Biochemist: The target is a GST N-terminal domain-containing protein from Gammaproteobacteria: MPTTENLALYHYNACPFCAMTRQALKHFKLNVEQRDIQRHRPYRQQLVKGGGRAQVPCLRIEHDNGRVEWLYESRDIIDYLRDVSRAAA

The starting binder is a nanobody, numbered sequentially along its chain: QLQLVESGGGLVQPGGSLRLSCAASGFTIHNYFMAWVRQPHGKGLEYIATIEPGLNLEWYSDSVKGRFTISRDNAKNTLYLQMNSLKPEDTAMYYCAKTSSQDFGRPRIDYKGQGTQVTVSS

Computed backbone of the complex, before any changes:
Amino acid sequence: MPTTENLALYHYNACPFCAMTRQALKHFKLNVEQRDIQRHRPYRQQLVKGGGRAQVPCLRIEHDNGRVEWLYESRDIIDYLRDVSRAAA
Amino acid sequence: QLQLVESGGGLVQPGGSLRLSCAASGFTIHNYFMAWVRQPHGKGLEYIATIEPGLNLEWYSDSVKGRFTISRDNAKNTLYLQMNSLKPEDTAMYYCAKTSSQDFGRPRIDYKGQGTQVTVSS
């Protein structure tokens, strides 16, 4: 069962693709933690260390087995969130 | 094989309007994030409007919000930018772009066209 407690969105406010990903969260009615990398430097450090680069948006997915996936590209992120939304229905 | 061809630019007075078109070939625009970016002379690229595939969510920069409208006609595989209330600071080369992410502080562009010049001057 997909959940949102295991998800975090790395973003910043002025990023167009971050804004559209946040709009998609609203559309799908998903409550995903939003980690602003401009306002909180540790989040930027997490993104670079875990995901490999400071590219946003990026969805951090913690799987049931503890494996952490860093999903880049807003289209792929929105597709993932759509699947989460559909599975919750 | 992918091609984006922008048109509709020109010289216009402040307060005027223009409609830019972007004809796409080699891919289907409704499957991808599409954007208009602009480059004022001697400056870097600036995202001004984007449209999301699937949900058709729109984003606009603060500099154009309320004045510009992005849209697309999937049957014609064409992206549009309606520009109203044009200002001299809107003078730039305008590009249609296929894009989906941004490096911190910089646009990431998979493809863009050759551009169409918009000049807003008295």

Where do they meet?

Structural biologist: All structures and binding effects here come from computation, not measurement. Binder F33, Y47, T50 and W59 gather around a hydrophobic helical patch formed by target P16, F17 and M20. The binder loop containing S100, S101, Q102 and F104 runs past target E73, Q55 and Y12.

Biochemist: What does the first step, T99→L, do?

Structural biologist: It comes out behind the starting design in the prediction. Binder T99 rests against target F17, and with leucine the nanobody cannot be placed reliably. The larger side chain may not fit there, so threonine stays.

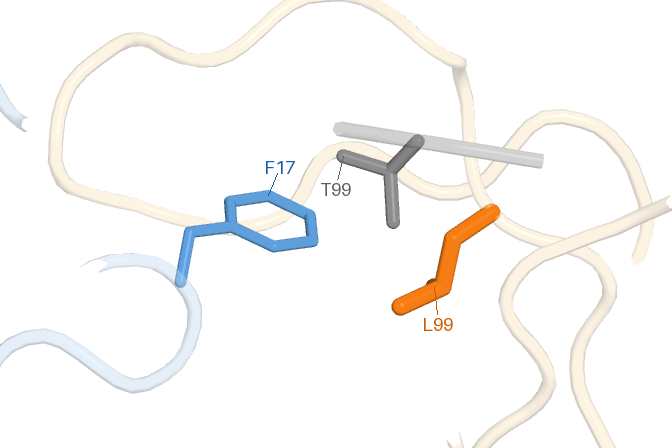
T99→L beside target F17, with the old side chain gray, the new one orange and target residues blue. Each close-up shows one of several predicted models, with close polar atoms joined by dashes; the discussion ignores those that don't recur across predictions.

Biochemist: And Q102→M?

Structural biologist: That comes out far ahead in the prediction and becomes the current lead. Glutamine hydrogen-bonds to target Y12 and touches C15. Methionine gives up that bond but lies against target Y12, C15, P16 and F17, keeping the backbone hydrogen bond to V56. A flexible, nonpolar chain seems to suit this hydrophobic pocket.

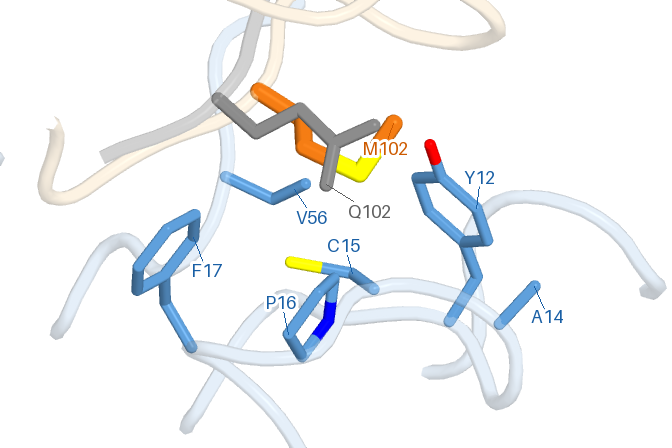
Q102→M among target Y12, C15, P16, F17 and V56.

Biochemist: How about S101→Y/F104→Y?

Structural biologist: The prediction puts it far behind the current lead. Binder S101 hydrogen-bonds to target Q55, while binder F104 contacts target Y12, I37, Q38 and R44. Both side chains grow, but the variant has no trustworthy pose, and neither mutation can be singled out.

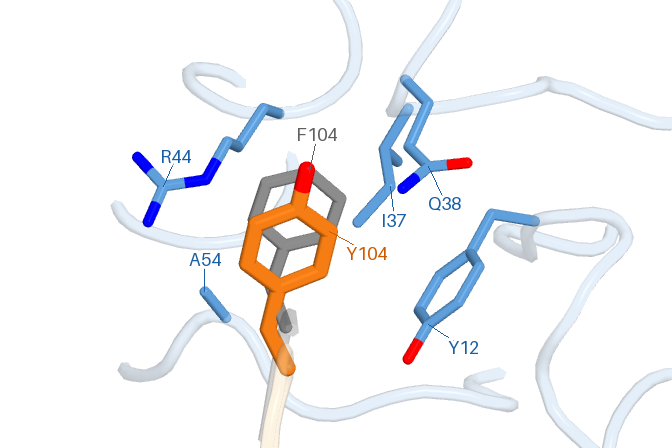
F104→Y near target Y12, I37, Q38 and R44.

Biochemist: What happens with L57→H?

Structural biologist: It falls far behind in the prediction. Binder L57 leans on Q23 and A24 in a target helix. With histidine the binding mode becomes uncertain; perhaps a polar ring matches that surface less well than an aliphatic chain.

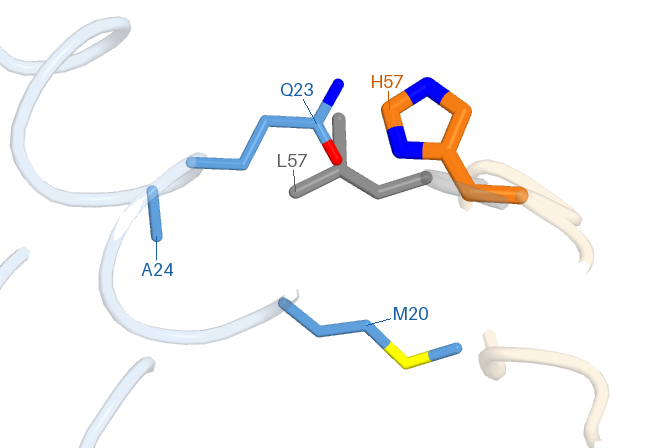
L57→H beside target M20, Q23 and A24.

Biochemist: And D103→E?

Structural biologist: It comes out about level in the prediction and is not kept. Either acid only grazes target A54 and Q55. Elsewhere, binder P53 gains contact with target R75, and binder R108 no longer sits near the like-charged target R53, without evident benefit.

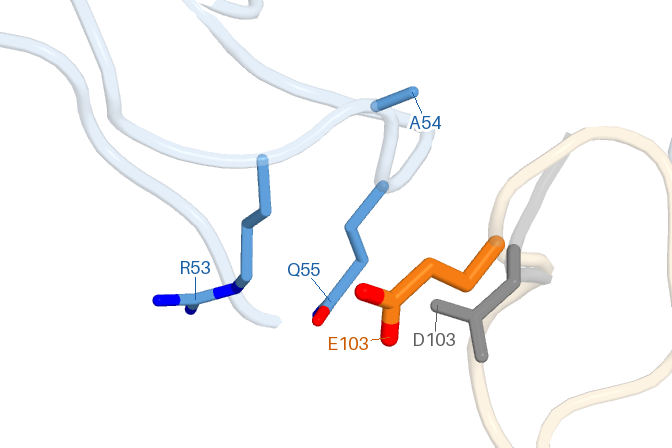
D103→E near target R53, A54 and Q55.

Biochemist: What about N31→M/S100→Y?

Structural biologist: The pair lands far behind in the prediction, with no dependable placement. In the current lead, binder N31 makes a backbone hydrogen bond with target R75, and binder S100 bonds to target E73 and S74. Tyrosine might crowd that polar spot, though the mutations are not separated.

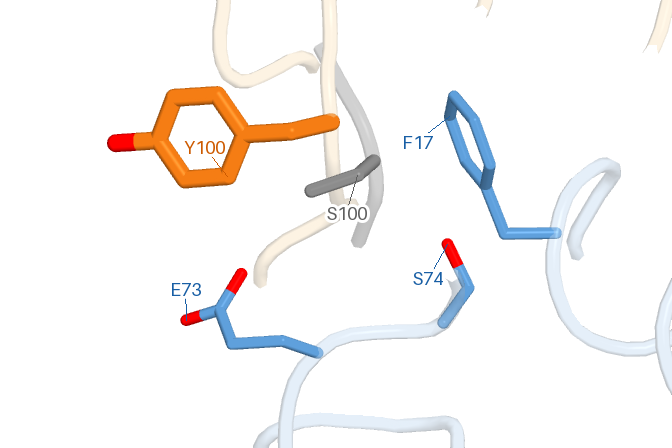
S100→Y beside target F17, E73 and S74.

Biochemist: How does W59→Y/T99→P fare?

Structural biologist: Far behind, in the prediction. Binder W59 covers target P16 and M20, and binder T99 meets target F17. Tyrosine offers less surface and proline constrains the backbone, so either might disturb this patch, but the variant's pose is too uncertain to tell.

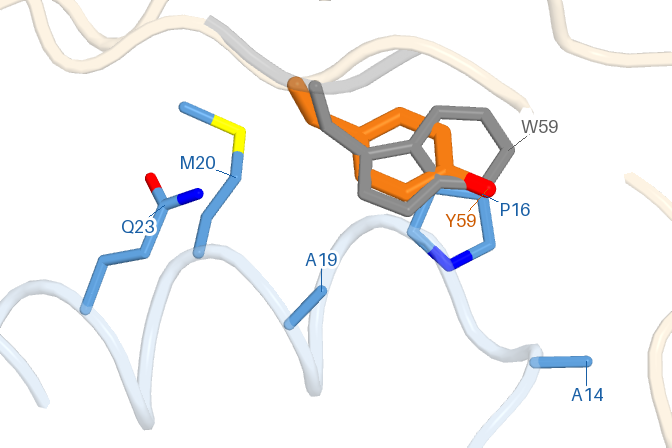
W59→Y near target P16, A19, M20 and Q23.

Biochemist: What does F104→E do?

Structural biologist: The prediction has it roughly even with the current lead, so phenylalanine stays. Glutamate loses the ring's contacts with target Y12, I37 and Q38, but forms a salt bridge with R44 and retains the backbone bond to A54. Charge pairing apparently offsets the lost packing.

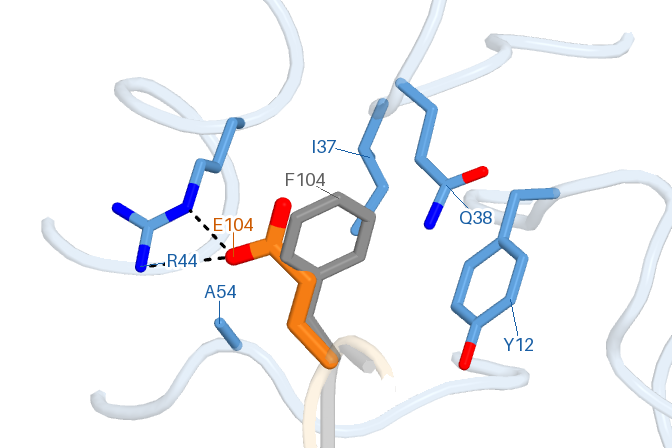
F104→E among target Y12, I37, Q38, R44 and A54.

Biochemist: And N31→G/L55→Y?

Structural biologist: This one comes out behind in the prediction. Glycine preserves the backbone bond to target R75. Binder position 55 shifts from target A24, H27 and F28 to F28, I78 and R82. Either that shift or glycine's flexibility could be the cost.

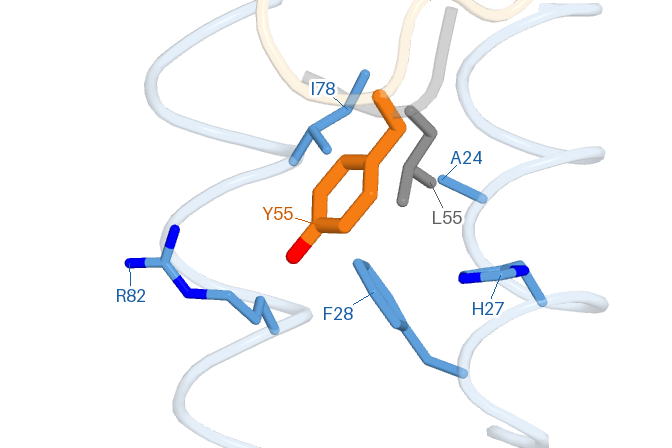
L55→Y among target A24, H27, F28, I78 and R82.

Biochemist: What of N31→Q/T50→D/S100→G/S101→W?

Structural biologist: It ends up far behind in the prediction and lacks a convincing pose. The binder loses the serine hydroxyls facing target E73 and Q55, and gains a charge where its T50 meets the nonpolar target F17 and M20. Any of these could hurt.

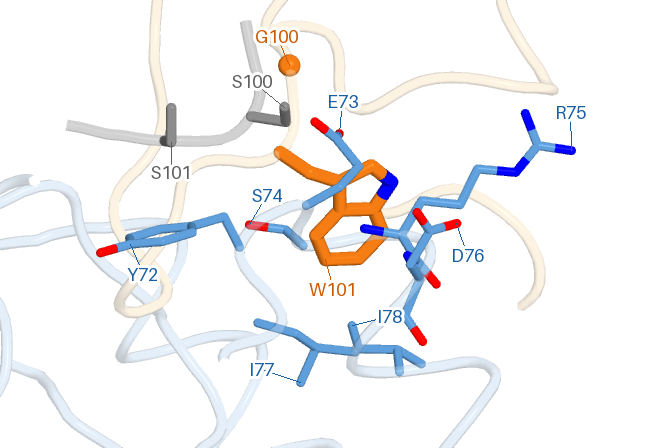
S100→G/S101→W laid onto the earlier design's pose, near target Y72, E73, S74 and R75.

Biochemist: How about I51→T/S100→T?

Structural biologist: In the prediction it comes out behind. Binder T100 keeps the bonds to target E73 and S74, and position 51 still just brushes target M20. However, binder N31 loses its bond to target R75, and binder M102 loses target F17, which suggests a small repositioning.

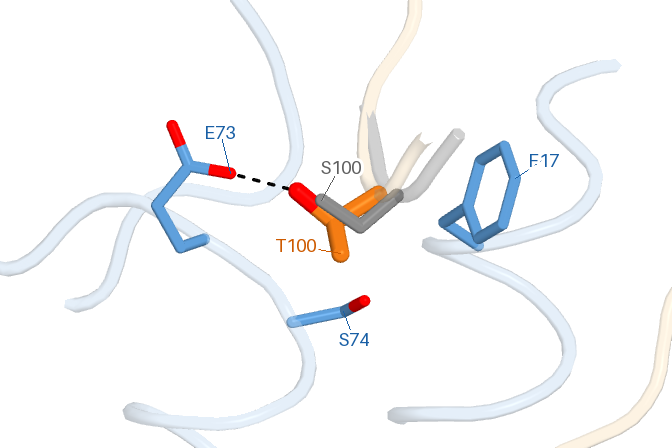
S100→T beside target F17, E73 and S74.

Biochemist: And N31→Y/F33→Y/E58→F/S100→N?

Structural biologist: That set drops far behind in the prediction. The hydrogen bonds at the mutated positions survive, while binder residue 33 loses target R75 and binder M102 loses target F17. These modest differences do not explain so large a drop.

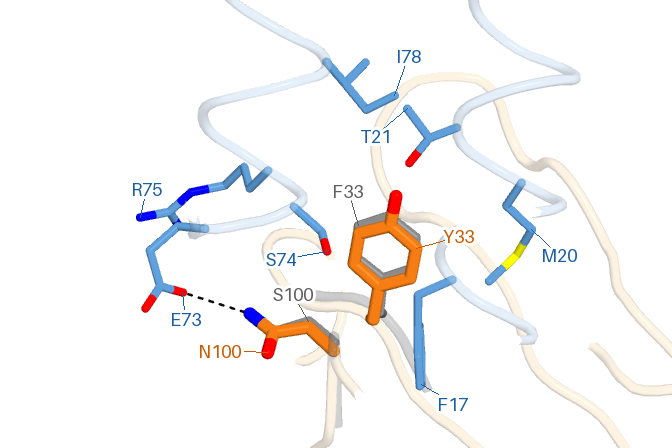
F33→Y/S100→N near target F17, M20, E73, S74 and R75.

Biochemist: What happens with L57→W/E58→I?

Structural biologist: The prediction places it far behind. Tryptophan keeps target Q23 and A24 and reaches H27, but binder position 58 loses its backbone bond to target Q23. Binder L55 also leaves target A24 and F28, and binder D110 approaches the like-charged target E73. The bulky ring may displace its neighbours, though isoleucine could contribute.

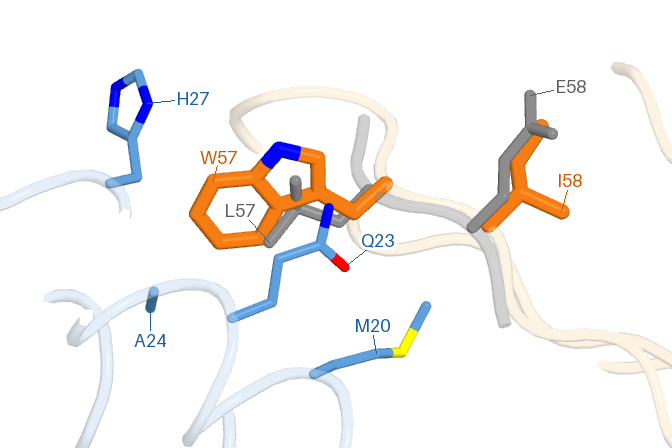
L57→W/E58→I beside target M20, Q23, A24 and H27.

Biochemist: And E52→Y/F104→E?

Structural biologist: It comes out ahead in the prediction, and both mutations enter the current lead. Binder E52 touches target I78, whereas tyrosine contacts both I78 and R75. Binder E104 again pairs with target R44. Since F104→E alone is level, the gain probably depends on tyrosine, whose ring can lie along the nonpolar parts of isoleucine and arginine.

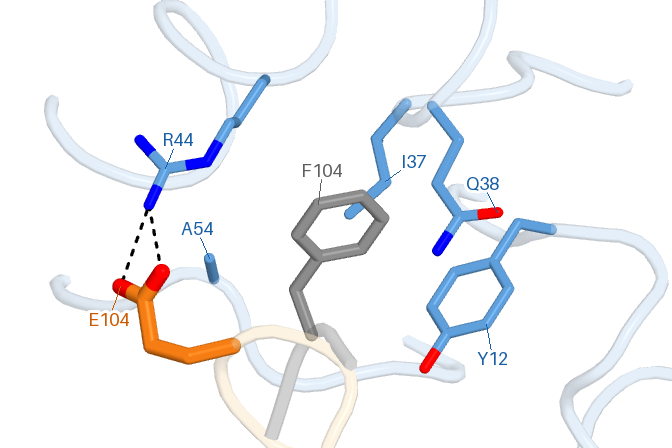
F104→E with target Y12, I37, Q38, R44 and A54.

Biochemist: What about Y52→F/S101→G?

Structural biologist: It sits far behind the current lead in the prediction, without a reliable pose. The binder loses hydroxyls from the ring beside target R75 and I78 and from the serine bonded to target Q55. Either loss, or a looser loop, might be responsible.

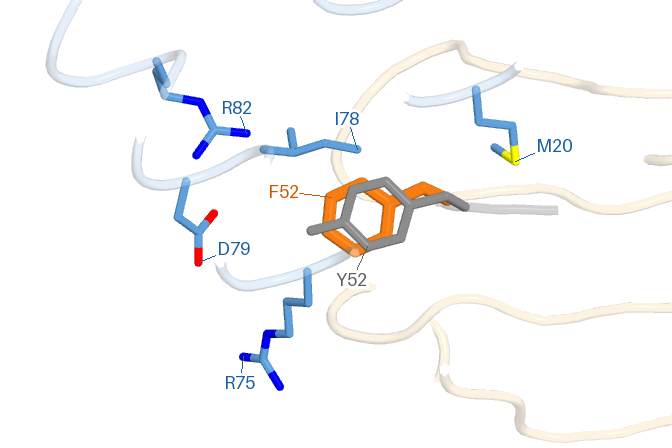
Y52→F near target R75, I78, D79 and R82.

Biochemist: How does G54→R/D103→E/G105→P/P107→I fare?

Structural biologist: The prediction puts it ahead, making it the current lead. Binder E103 now hydrogen-bonds to the backbone of target A54, and binder E104 gains contact with target Y12 and I37 and a hydrogen bond to Q38. Binder P105 only skims the target, I107 makes no lasting contact, and R54 sits near the like-charged target R82. The loop may be better seated, but no single mutation earns the credit.

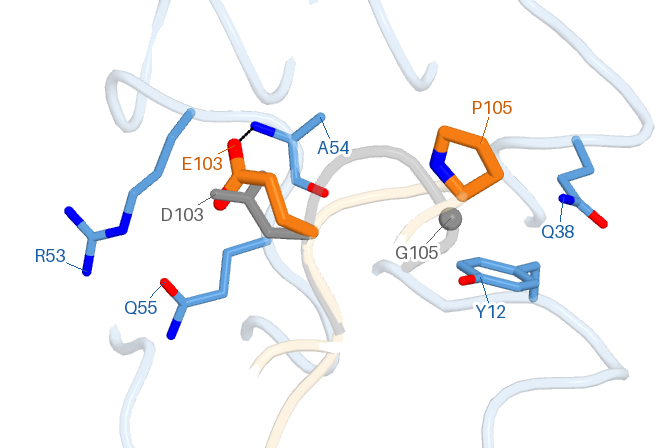
D103→E/G105→P near target Y12, Q38, A54 and Q55.

Biochemist: What does M102→Q/E104→F do?

Structural biologist: Restoring these starting residues comes out behind in the prediction. Glutamine regains its bond to target Y12 but loses C15 and P16. Phenylalanine still covers target Y12, I37 and Q38, but lacks the R44 salt bridge and the Q38 hydrogen bond.

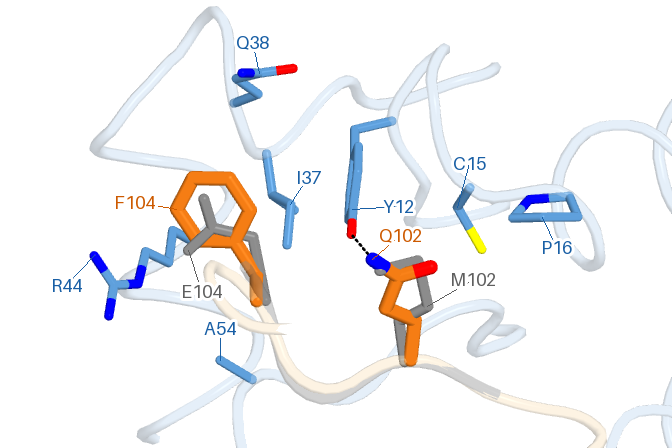
M102→Q/E104→F among target Y12, C15, P16, Q38 and R44.

Biochemist: And S101→T?

Structural biologist: It falls behind in the prediction. Threonine touches target Q55 without serine's hydrogen bond, and binder E104 loses its packing against target Y12, I37 and Q38. The added methyl group seems to nudge the loop out of place.

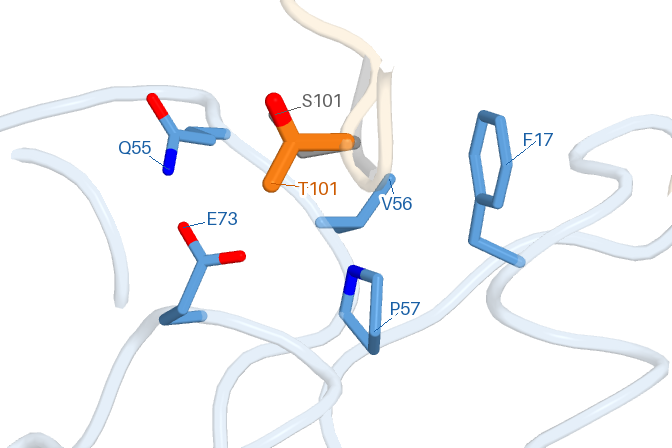
S101→T near target Q55, V56, P57 and E73.

Biochemist: What about M102→Q alone?

Structural biologist: That comes out far behind in the prediction. Contact with target C15 and P16 goes again, and binder E104 loses target I37 and its backbone bond to R44. This supports a nonpolar residue at binder position 102. The smaller setback alongside E104→F hints that the positions influence each other.

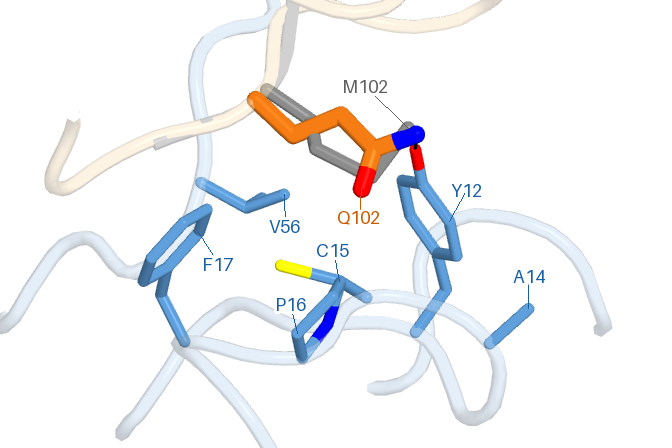
M102→Q among target Y12, C15, P16, F17 and V56.

Biochemist: Which design is best overall?

Structural biologist: The one carrying E52→Y/G54→R/Q102→M/D103→E/F104→E/G105→P/P107→I. It comes out far ahead of the start in the prediction, with a confidently modelled interface. Its sequence is: QLQLVESGGGLVQPGGSLRLSCAASGFTIHNYFMAWVRQPHGKGLEYIATIYPRLNLEWYSDSVKGRFTISRDNAKNTLYLQMNSLKPEDTAMYYCAKTSSMEEPRIRIDYKGQGTQVTVSS

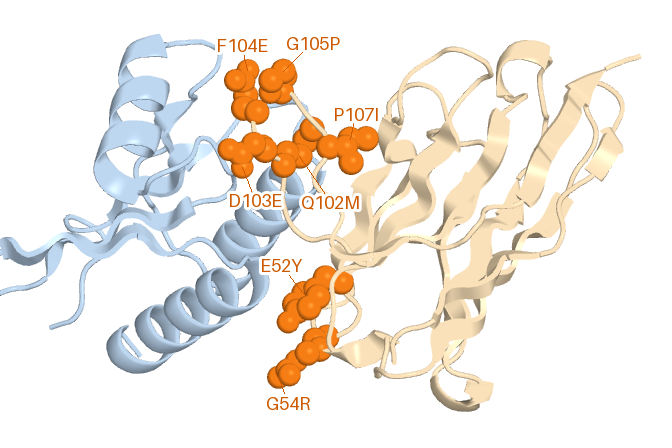
The whole final complex, with the target pale blue, the binder pale orange and side chains that differ from the start as orange spheres.

Biochemist: So what does this target want from a binder?

Structural biologist: The predictions favor nonpolar cover for target C15, P16, F17 and M20. Methionine at binder position 102 is the clearest case, alongside the retained F33, Y47, T50, L57, W59 and T99. They also favor tyrosine at binder position 52, against target R75 and I78, and small serines at binder positions 100 and 101, bonding to target E73 and Q55. Binder position 104 accepts either phenylalanine for packing or glutamate to pair with target R44. Binder R54, E103, P105 and I107 are supported only as a group.

The predictions argue against glutamine at binder position 102, histidine at 57, leucine at 99 and even threonine at 101. Every variant that replaces either serine falls behind, although most carry other mutations too, so added bulk or a missing hydroxyl there is best avoided.